The target is the YjbR protein from Actinomycetota.

Target sequence: MGLRTVRGVSVDEALRMVLMLPEVDQRQHGKDIGFRVRDRAFAYLCAYDLTMLVKASREDTAALVEDDPRAYKKARASGRIGWVQVRLRKAHEDELGDLITEAWRMTAPPLIVARADLPLC

Starting binder, a 69-residue minibinder: PPKTLLAIRFRLYRAARGERSPASKISRLESLEREFRRLVREAGGDLSDEEVEETRRLVRELADRIRAQ

Computed backbone of the complex, before any changes:
Amino acid sequence: MGLRTVRGVSVDEALRMVLMLPEVDQRQHGKDIGFRVRDRAFAYLCAYDLTMLVKASREDTAALVEDDPRAYKKARASGRIGWVQVRLRKAHEDELGDLITEAWRMTAPPLIVARADLPLC
Amino acid sequence: PPKTLLAIRFRLYRAARGERSPASKISRLESLEREFRRLVREAGGDLSDEEVEETRRLVRELADRIRAQ
């Protein structure tokens, strides 16, 4: 991923980031595309609104929203795990890639994560 | 200051990008190193040794990308 100063991630770029991860399935969820690993959702893409919902800890969500409220907004939370809303037109691809990877890592079974040998985010 | 590895990584990306275009390669390298030192110091014991090493690896990768531009 490049070091571009211009904000913006296209829907196609976001799709590629998610679908590159191991054992990811996409399926329609109303107007959104849902992404799951072993039947557990970790991200949703709304092409109409150019947003994503990405699973994240409450701590990560709070830090990201504080640091970049143009790109990140707190969405619904359930306990310690929630969802951060990402505005694709305001995001950077390096940040979004890490966010998506972490959501997958915290959702996929440990054996699948270990086999993927992905770096910590 | 951020207390999670993800938030630390995002701040390092921002320093490496220069946030304000155009920034010189030297200015971006200096900002990246300065931000790394600050973030690790401010995290104190909240990051494991492995997490600090992963962060250092990211700094090296970002520096290499800056130099290659």

Every structure and outcome here is a computed prediction, and none is a laboratory measurement.

## Variant 1: R14D/R65F

Under R14D/R65F, predicted binding is severely impaired relative to the starting design, and the binder cannot be placed reliably. In the starting design, binder Arg14 in helix 1 forms salt bridges with target Asp68 and Glu95 and hydrogen-bonds to the backbone of Asp67. Aspartate would face these acids with a like charge. Binder Arg65 in helix 3 hydrogen-bonds to the backbone of target Met1, which a phenylalanine side chain cannot do. Either mutation could be responsible, and the starting design remains the template.

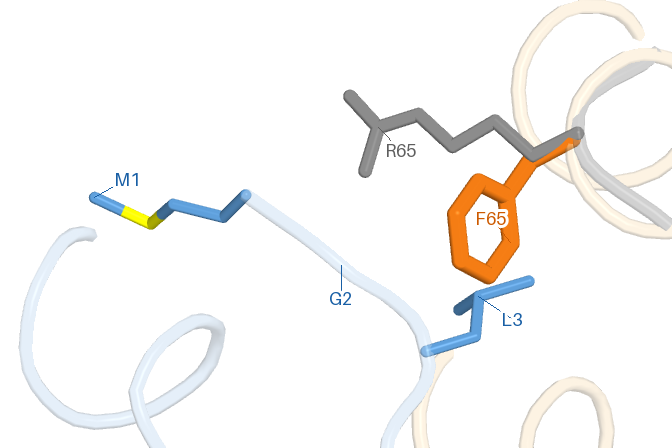
R65F is laid onto the earlier pose near target Met1, Gly2 and Leu3, with the old side chain gray, the new one orange and target residues blue. In every panel, a dashed line is a polar contact in that particular model; the description keeps to bonds found in a majority of the models.

## Variant 2: S27A/E51Q

For S27A/E51Q, the model expects binding to rise. Neither binder position, 27 in helix 2 or 51 in helix 3, keeps in contact with the target before or after, so the contacts do not explain the gain. Alanine generally favors a helix, and glutamine removes a negative charge from a binder facing an acidic surface, but both reasons are conjecture. The pair is carried forward as the new template.

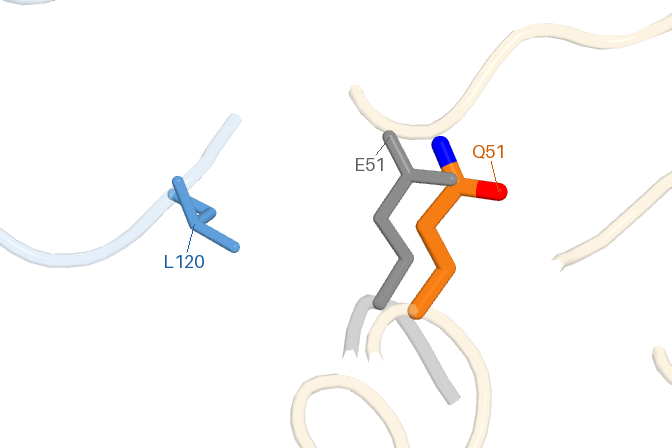
E51Q is shown with target Leu120.

## Variant 3: R17T

R17T probably leaves the binder holding the target about as tightly as the template does. Binder Arg17, in the loop after helix 1, lies against target Leu3, Arg4, Thr5 and His92 and forms salt bridges with Asp94 and Glu95. Threonine keeps only the contact with Thr5. Elsewhere, binder Glu19 gains a salt bridge to target Arg7 and binder Arg65 a hydrogen bond to the Gly2 backbone. These may compensate, or Arg17 may matter less than its contacts suggest. The template keeps arginine.

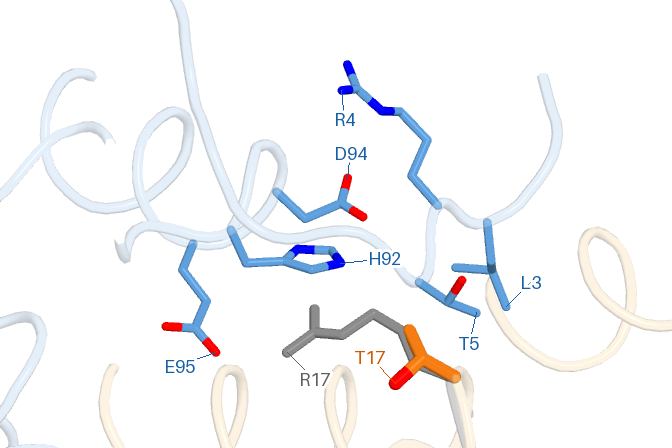
R17T is shown with target Leu3, Arg4, Thr5, His92, Asp94 and Glu95.

## Variant 4: E19A/Q69N

With E19A/Q69N, the binder ends up with weaker predicted binding. Binder Glu19, in a loop, only grazes target Thr5 and His92, while the binder's terminal Gln69 brushes target Leu3. The shorter replacements lose these light contacts. Binder Leu5 and Leu6 also part from target Cys121, and Leu6 from target Leu64, suggesting that helix 1 sits less snugly. The cost cannot be assigned to either mutation, and both are dropped.

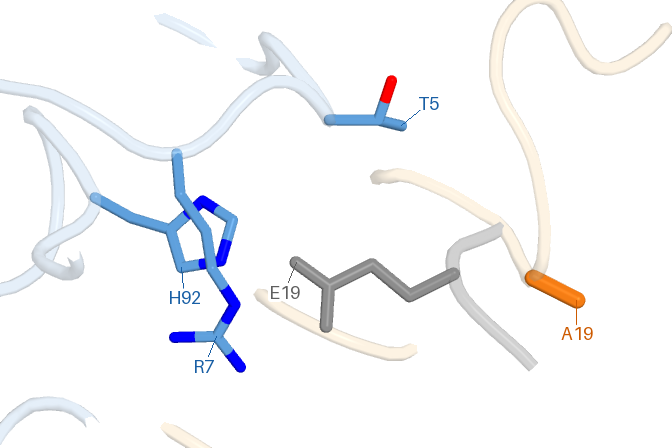
E19A is shown with target Thr5, Arg7 and His92.

## Variant 5: L6W/R11K

Predicted binding is badly impaired under L6W/R11K, with no dependable placement on the target. In the template, binder Leu6 in helix 1 nestles among target Asp60, Leu64, Asp98 and Cys121, a space that may be too small for tryptophan. Binder Arg11 forms a salt bridge with target Asp67, and lysine keeps the charge with less reach. Crowding at position 6 is the likelier cause, although this variant does not isolate it. The template stands.

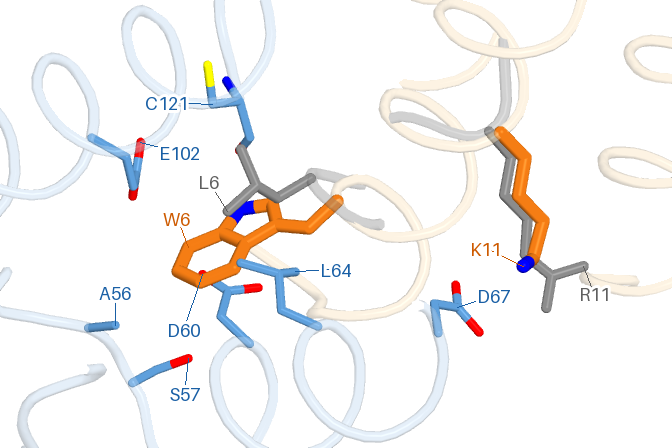
L6W and R11K are laid onto the earlier pose near target Asp60, Leu64, Asp67 and Cys121.

## Variant 6: R28V/L29R

For R28V/L29R, the model expects binding to fall. Both positions lie in binder helix 2. Arg28 makes glancing contact with target Leu3, which valine loses, and position 29 stays clear of the target as either residue. That small change hardly explains the result. Valine is a poorer helix former, and replacing leucine with a charged residue could disturb the binder's own packing. Neither is kept.

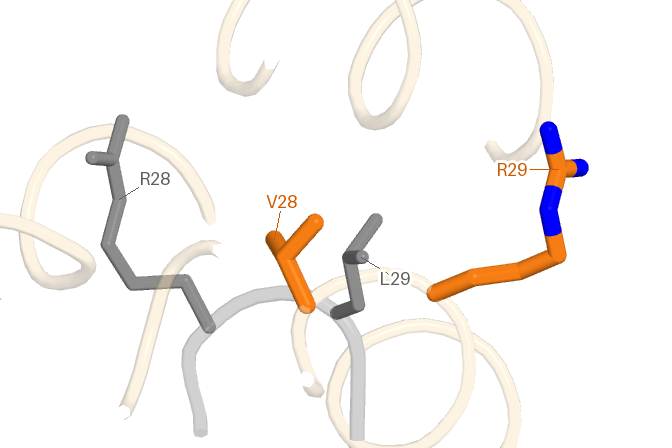
R28V and L29R are shown with the old binder laid onto the new pose and no target residue near enough to draw.

## Variant 7: F10M

F10M probably leaves the binder gripping the target far less tightly. Binder Phe10 in helix 1 sets its ring against target Leu64, Tyr72, Glu95 and Asp98. Methionine retains Leu64 and Glu95 but loses Tyr72 and Asp98, and binder Thr4 and Leu6 lose packing too. Hydrophobicity alone appears insufficient here, since a flexible chain may not fill the space or steady the helix as the flat ring does. Phe10 stays.

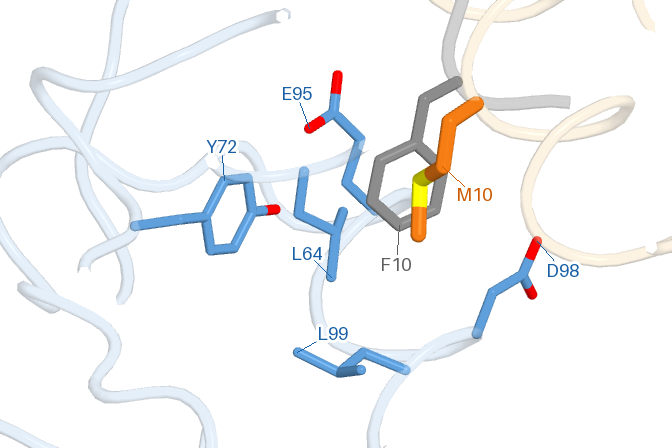
F10M is shown with target Leu64, Tyr72, Glu95, Asp98 and Leu99.

## Variant 8: Q69W

As for Q69W, the binder is predicted to bind much worse. Its terminal glutamine skims target Leu3, and tryptophan finds no lasting contact in its place. At the other end of the binder, Leu5 separates from target Cys121, and Leu6 from target Leu64 and Asp98. The bulky ring may shift how the binder sits, but the local contacts do not account for so large a loss. The template is unchanged.

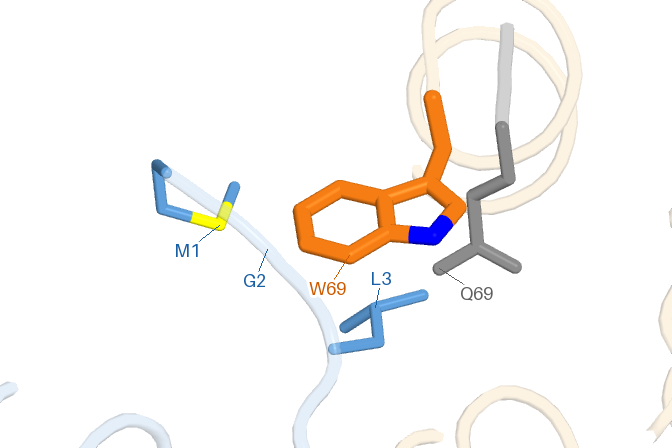
Q69W is shown with target Met1, Gly2 and Leu3.

## Variant 9: L39F

Predicted binding to the target is improved under L39F. Position 39 in binder helix 2 lies away from the target as either leucine or phenylalanine. The contact changes appear in helix 1, where binder Leu6 gains target Leu99 and binder Phe10 gives up target Asp98. The larger ring may adjust the binder's internal packing and seat Leu6 against more hydrophobic surface. L39F joins S27A/E51Q in the template.

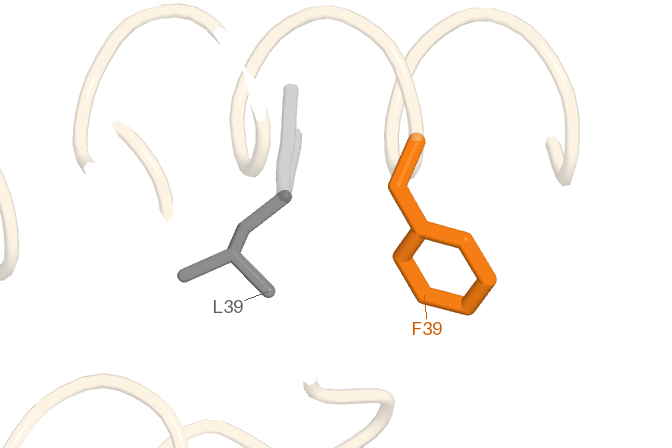
L39F is shown with the old binder laid onto the new pose and no target residue within drawing range.

## Variant 10: F10W/R17K

For F10W/R17K, the model expects binding to fall sharply and cannot settle on a bound arrangement. Binder Phe10 fits against target Leu64, Tyr72 and Glu95, where tryptophan would need more room. Lysine at binder position 17 retains the charge but may not reproduce arginine's bonds to target His92, Asp94 and Glu95. The earlier tolerance of threonine there points toward Trp10 as the problem, without proving it. Both mutations are discarded.

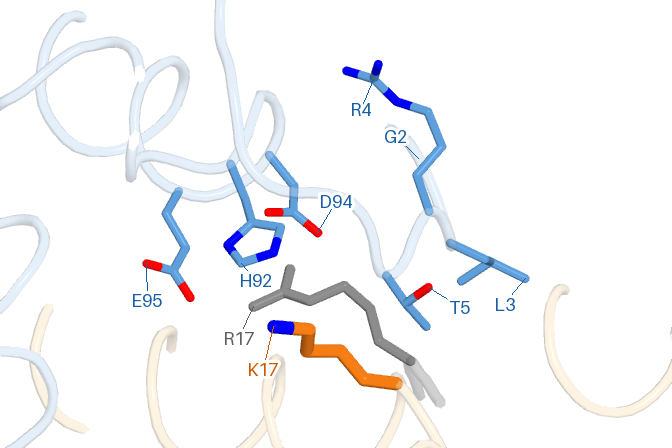
R17K is laid onto the earlier pose near target Leu3, Arg4, Thr5, His92, Asp94 and Glu95.

## Variant 11: Y13R

Y13R probably leaves binding about as tight as before. Binder Tyr13 in helix 1 lies across target Asp94, Glu95 and Asp98 and hydrogen-bonds to Asp98. Arginine still rests on Asp94 and forms salt bridges with Asp94 and Asp98, a plausible alternative on this acidic patch. Binder helix 3 gains contacts with target Glu102 and Arg105, while binder Leu5 loses target Leu120 and Cys121, and Leu6 loses Leu99. The changes seem to balance, and the template keeps tyrosine.

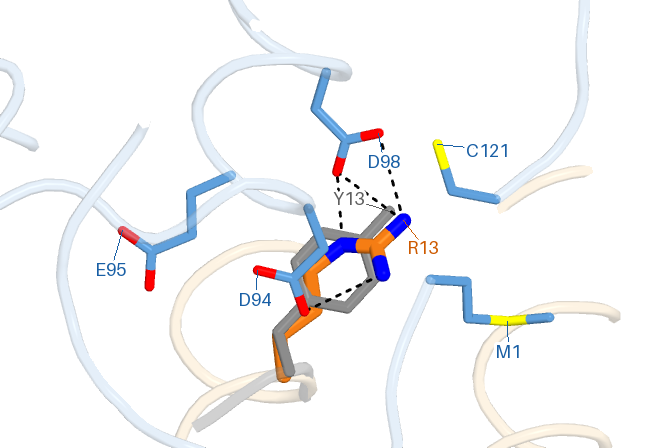
Y13R is shown with target Asp94, Glu95 and Asp98.

## Variant 12: L6E/Q69N

With L6E/Q69N, the binder ends up far worse in predicted binding, and its position on the target is uncertain. Binder Leu6 touches target Leu64, Leu99 and Cys121, flanked by Asp60 and Asp98. Glutamate would put a negative charge into a hydrophobic site bordered by acids. This seems more damaging than shortening binder Gln69, which only brushes target Leu3, though Q69N also appeared in an earlier weakened variant and may contribute. Neither is adopted.

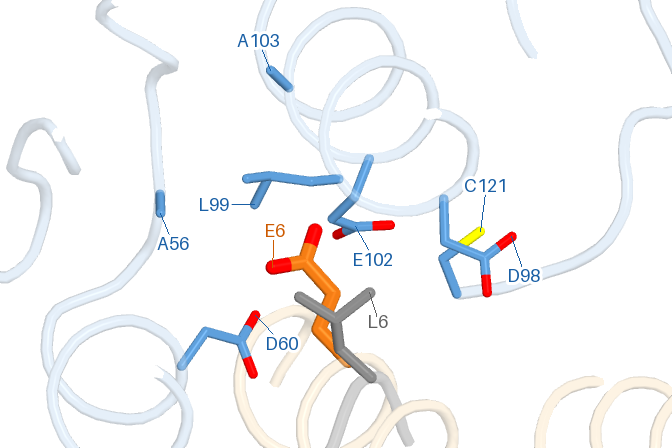
L6E is laid onto the earlier pose near target Asp60, Asp98, Leu99 and Cys121.

## Variant 13: Y13Q/R65K

Under Y13Q/R65K, predicted binding is greatly impaired. Glutamine at binder position 13 keeps the contact with target Asp94 and the hydrogen bond to Asp98, but no longer lies against Glu95 or Asp98. Binder Lys65 still touches target Leu3 but loses the hydrogen bond to the Met1 backbone. Binder Leu5 also leaves target Leu120. Preserving the bond to Asp98 does not rescue this pair, and either mutation may carry the cost. The template stands.

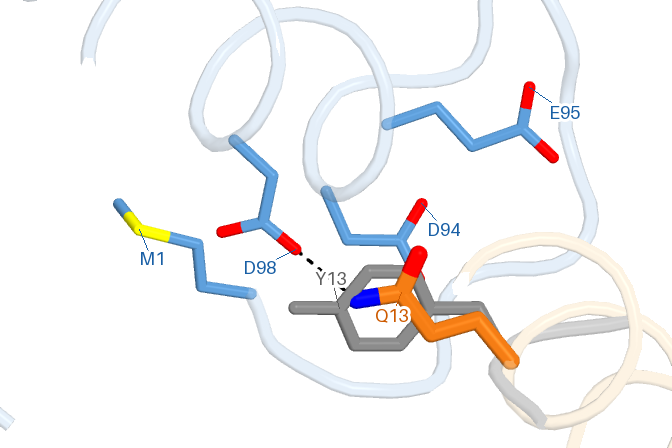
Y13Q is shown with target Met1, Asp94, Glu95 and Asp98.

## Variant 14: Y13V

For Y13V, the model expects a steep fall in binding. Valine only grazes target Leu3 and Asp94, giving up tyrosine's coverage of the acidic patch and its hydrogen bond to Asp98. Binder Leu5 and Leu6 lose hydrophobic contacts, and gains elsewhere, including binder Phe10 against target Asp98, do not make up the difference. Given the tolerance of arginine, position 13 seems to need both reach and a group that bonds to carboxylates. Tyr13 stays.

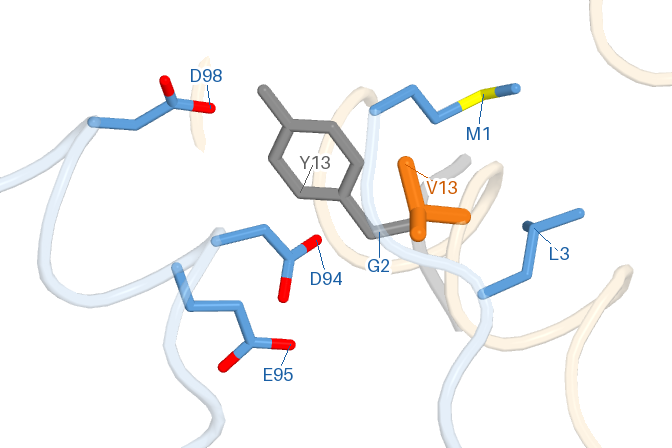
Y13V is shown with target Leu3, Asp94, Glu95 and Asp98.

## Variant 15: T4H

T4H probably leaves the binder attached less tightly. Binder Thr4, just before helix 1, sits against target Glu59 and Asp60 and hydrogen-bonds to Asp60. Histidine meets both only lightly and loses that bond. The backbone of binder Leu6 bonds to Asp60 instead, but Leu6 loses target Leu64, and binder Leu5 loses target Leu120 and Cys121. A compact hydroxyl side chain appears to position this end of the helix better, and Thr4 is retained.

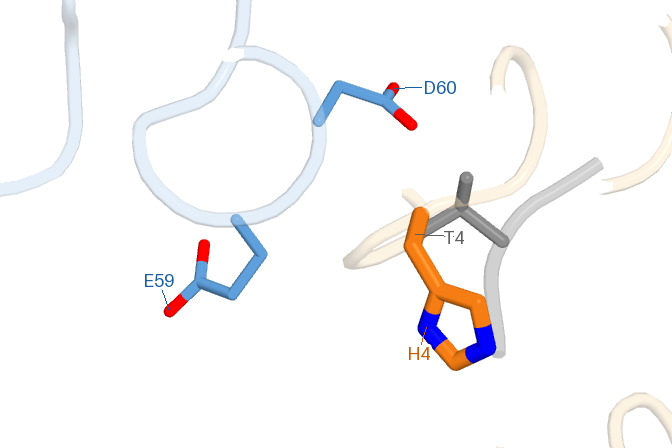
T4H is shown with target Glu59 and Asp60.

## Variant 16: A16L/E50M

As for A16L/E50M, the binder is expected to bind worse. Leucine at binder position 16, at the end of helix 1, makes fuller contact with target Leu3 than alanine does. In helix 3, Met50 loses glutamate's contact with target Leu120 and just reaches Arg105. Binder Gln51 and Glu54 gain polar contacts, while Leu5 and Leu6 lose hydrophobic ones. Similar shifts accompany Y13R at no predicted cost, so the contacts explain this loss only partly. Both mutations are dropped.

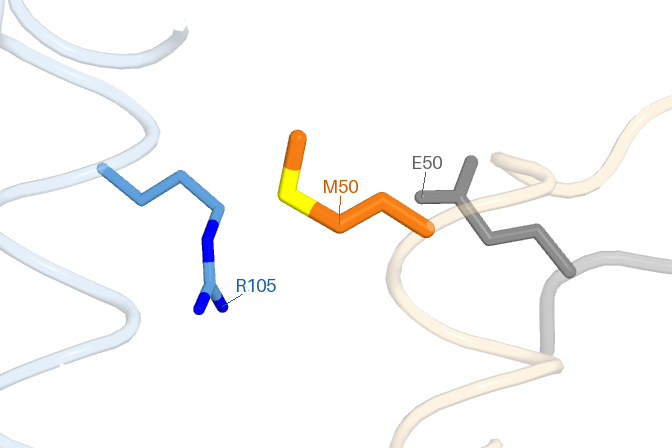
E50M is shown near target Arg105, with the old binder laid onto the new pose.

## Variant 17: L6I

Predicted binding is strongly impaired under L6I. Isoleucine at binder position 6 keeps target Asp60 and Leu99 but loses Leu64, Asp98 and Cys121. Binder Leu5 and Arg9 also pull away from the target's C-terminal end, and new contacts from binder Phe10 and Tyr13 do not compensate. Isoleucine matches leucine in size and hydrophobicity but branches closer to the backbone, so shape appears decisive here. Leu6 stays.

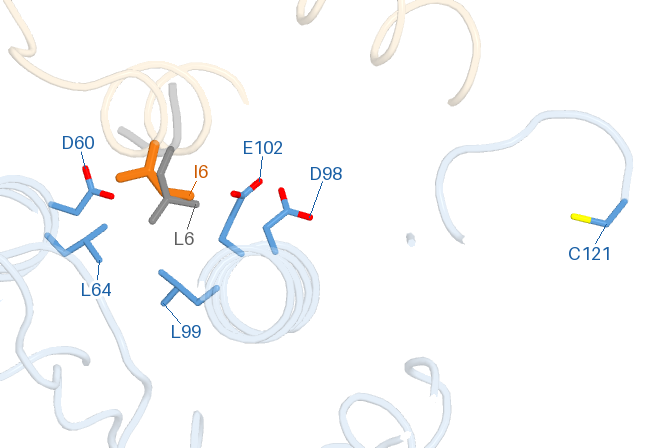
L6I is shown with target Asp60, Leu64, Asp98, Leu99 and Cys121.

## The final design and what the target wants

The best design carries S27A/E51Q/L39F. It has better predicted binding than the start and a confidently modelled interface.

Final sequence: PPKTLLAIRFRLYRAARGERSPASKIARLESLEREFRRFVREAGGDLSDEQVEETRRLVRELADRIRAQ

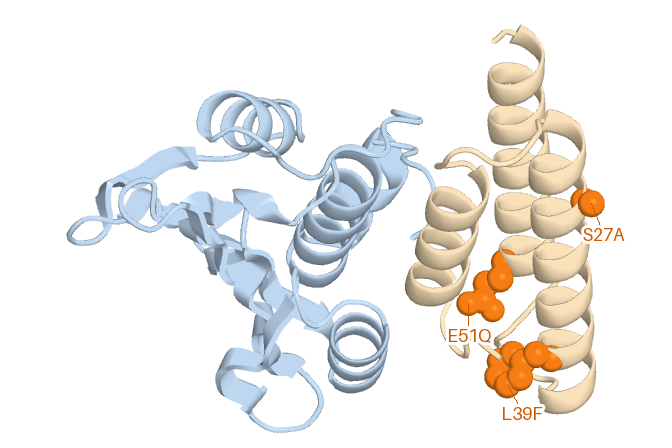
The whole final complex is shown with the target pale blue, the binder pale orange and the side chains that differ from the start as orange spheres.

The predictions favor a binder whose first helix sets closely fitted hydrophobic side chains into a largely acidic surface. They favor leucine at binder position 6, against target Leu64, Leu99 and Cys121, and phenylalanine at position 10, against target Leu64 and Tyr72. Even isoleucine at 6 or methionine at 10 is costly. Tryptophan at either site and glutamate at 6 also look unsuitable, though each appears only alongside another mutation.

Around this core, the predictions favor polar groups matched to the target's acids: binder Thr4 for Asp60, and tyrosine or arginine at position 13 for Asp94 and Asp98. The best design also keeps Arg9, Arg11 and Arg14 paired with target Asp98, Asp67 and Glu95, and Arg65 bonded to the target's N-terminus, although none of these is tested alone. Binder Arg17 tolerates threonine despite its extensive contacts.

The predictions argue against a short hydrophobic residue at binder position 13, histidine at 4 and tryptophan at 69. Both gains come from mutations in helices 2 and 3 that make no lasting contact with the target, so the favored approach is to preserve the binding face of helix 1 and cautiously adjust the scaffold that supports it.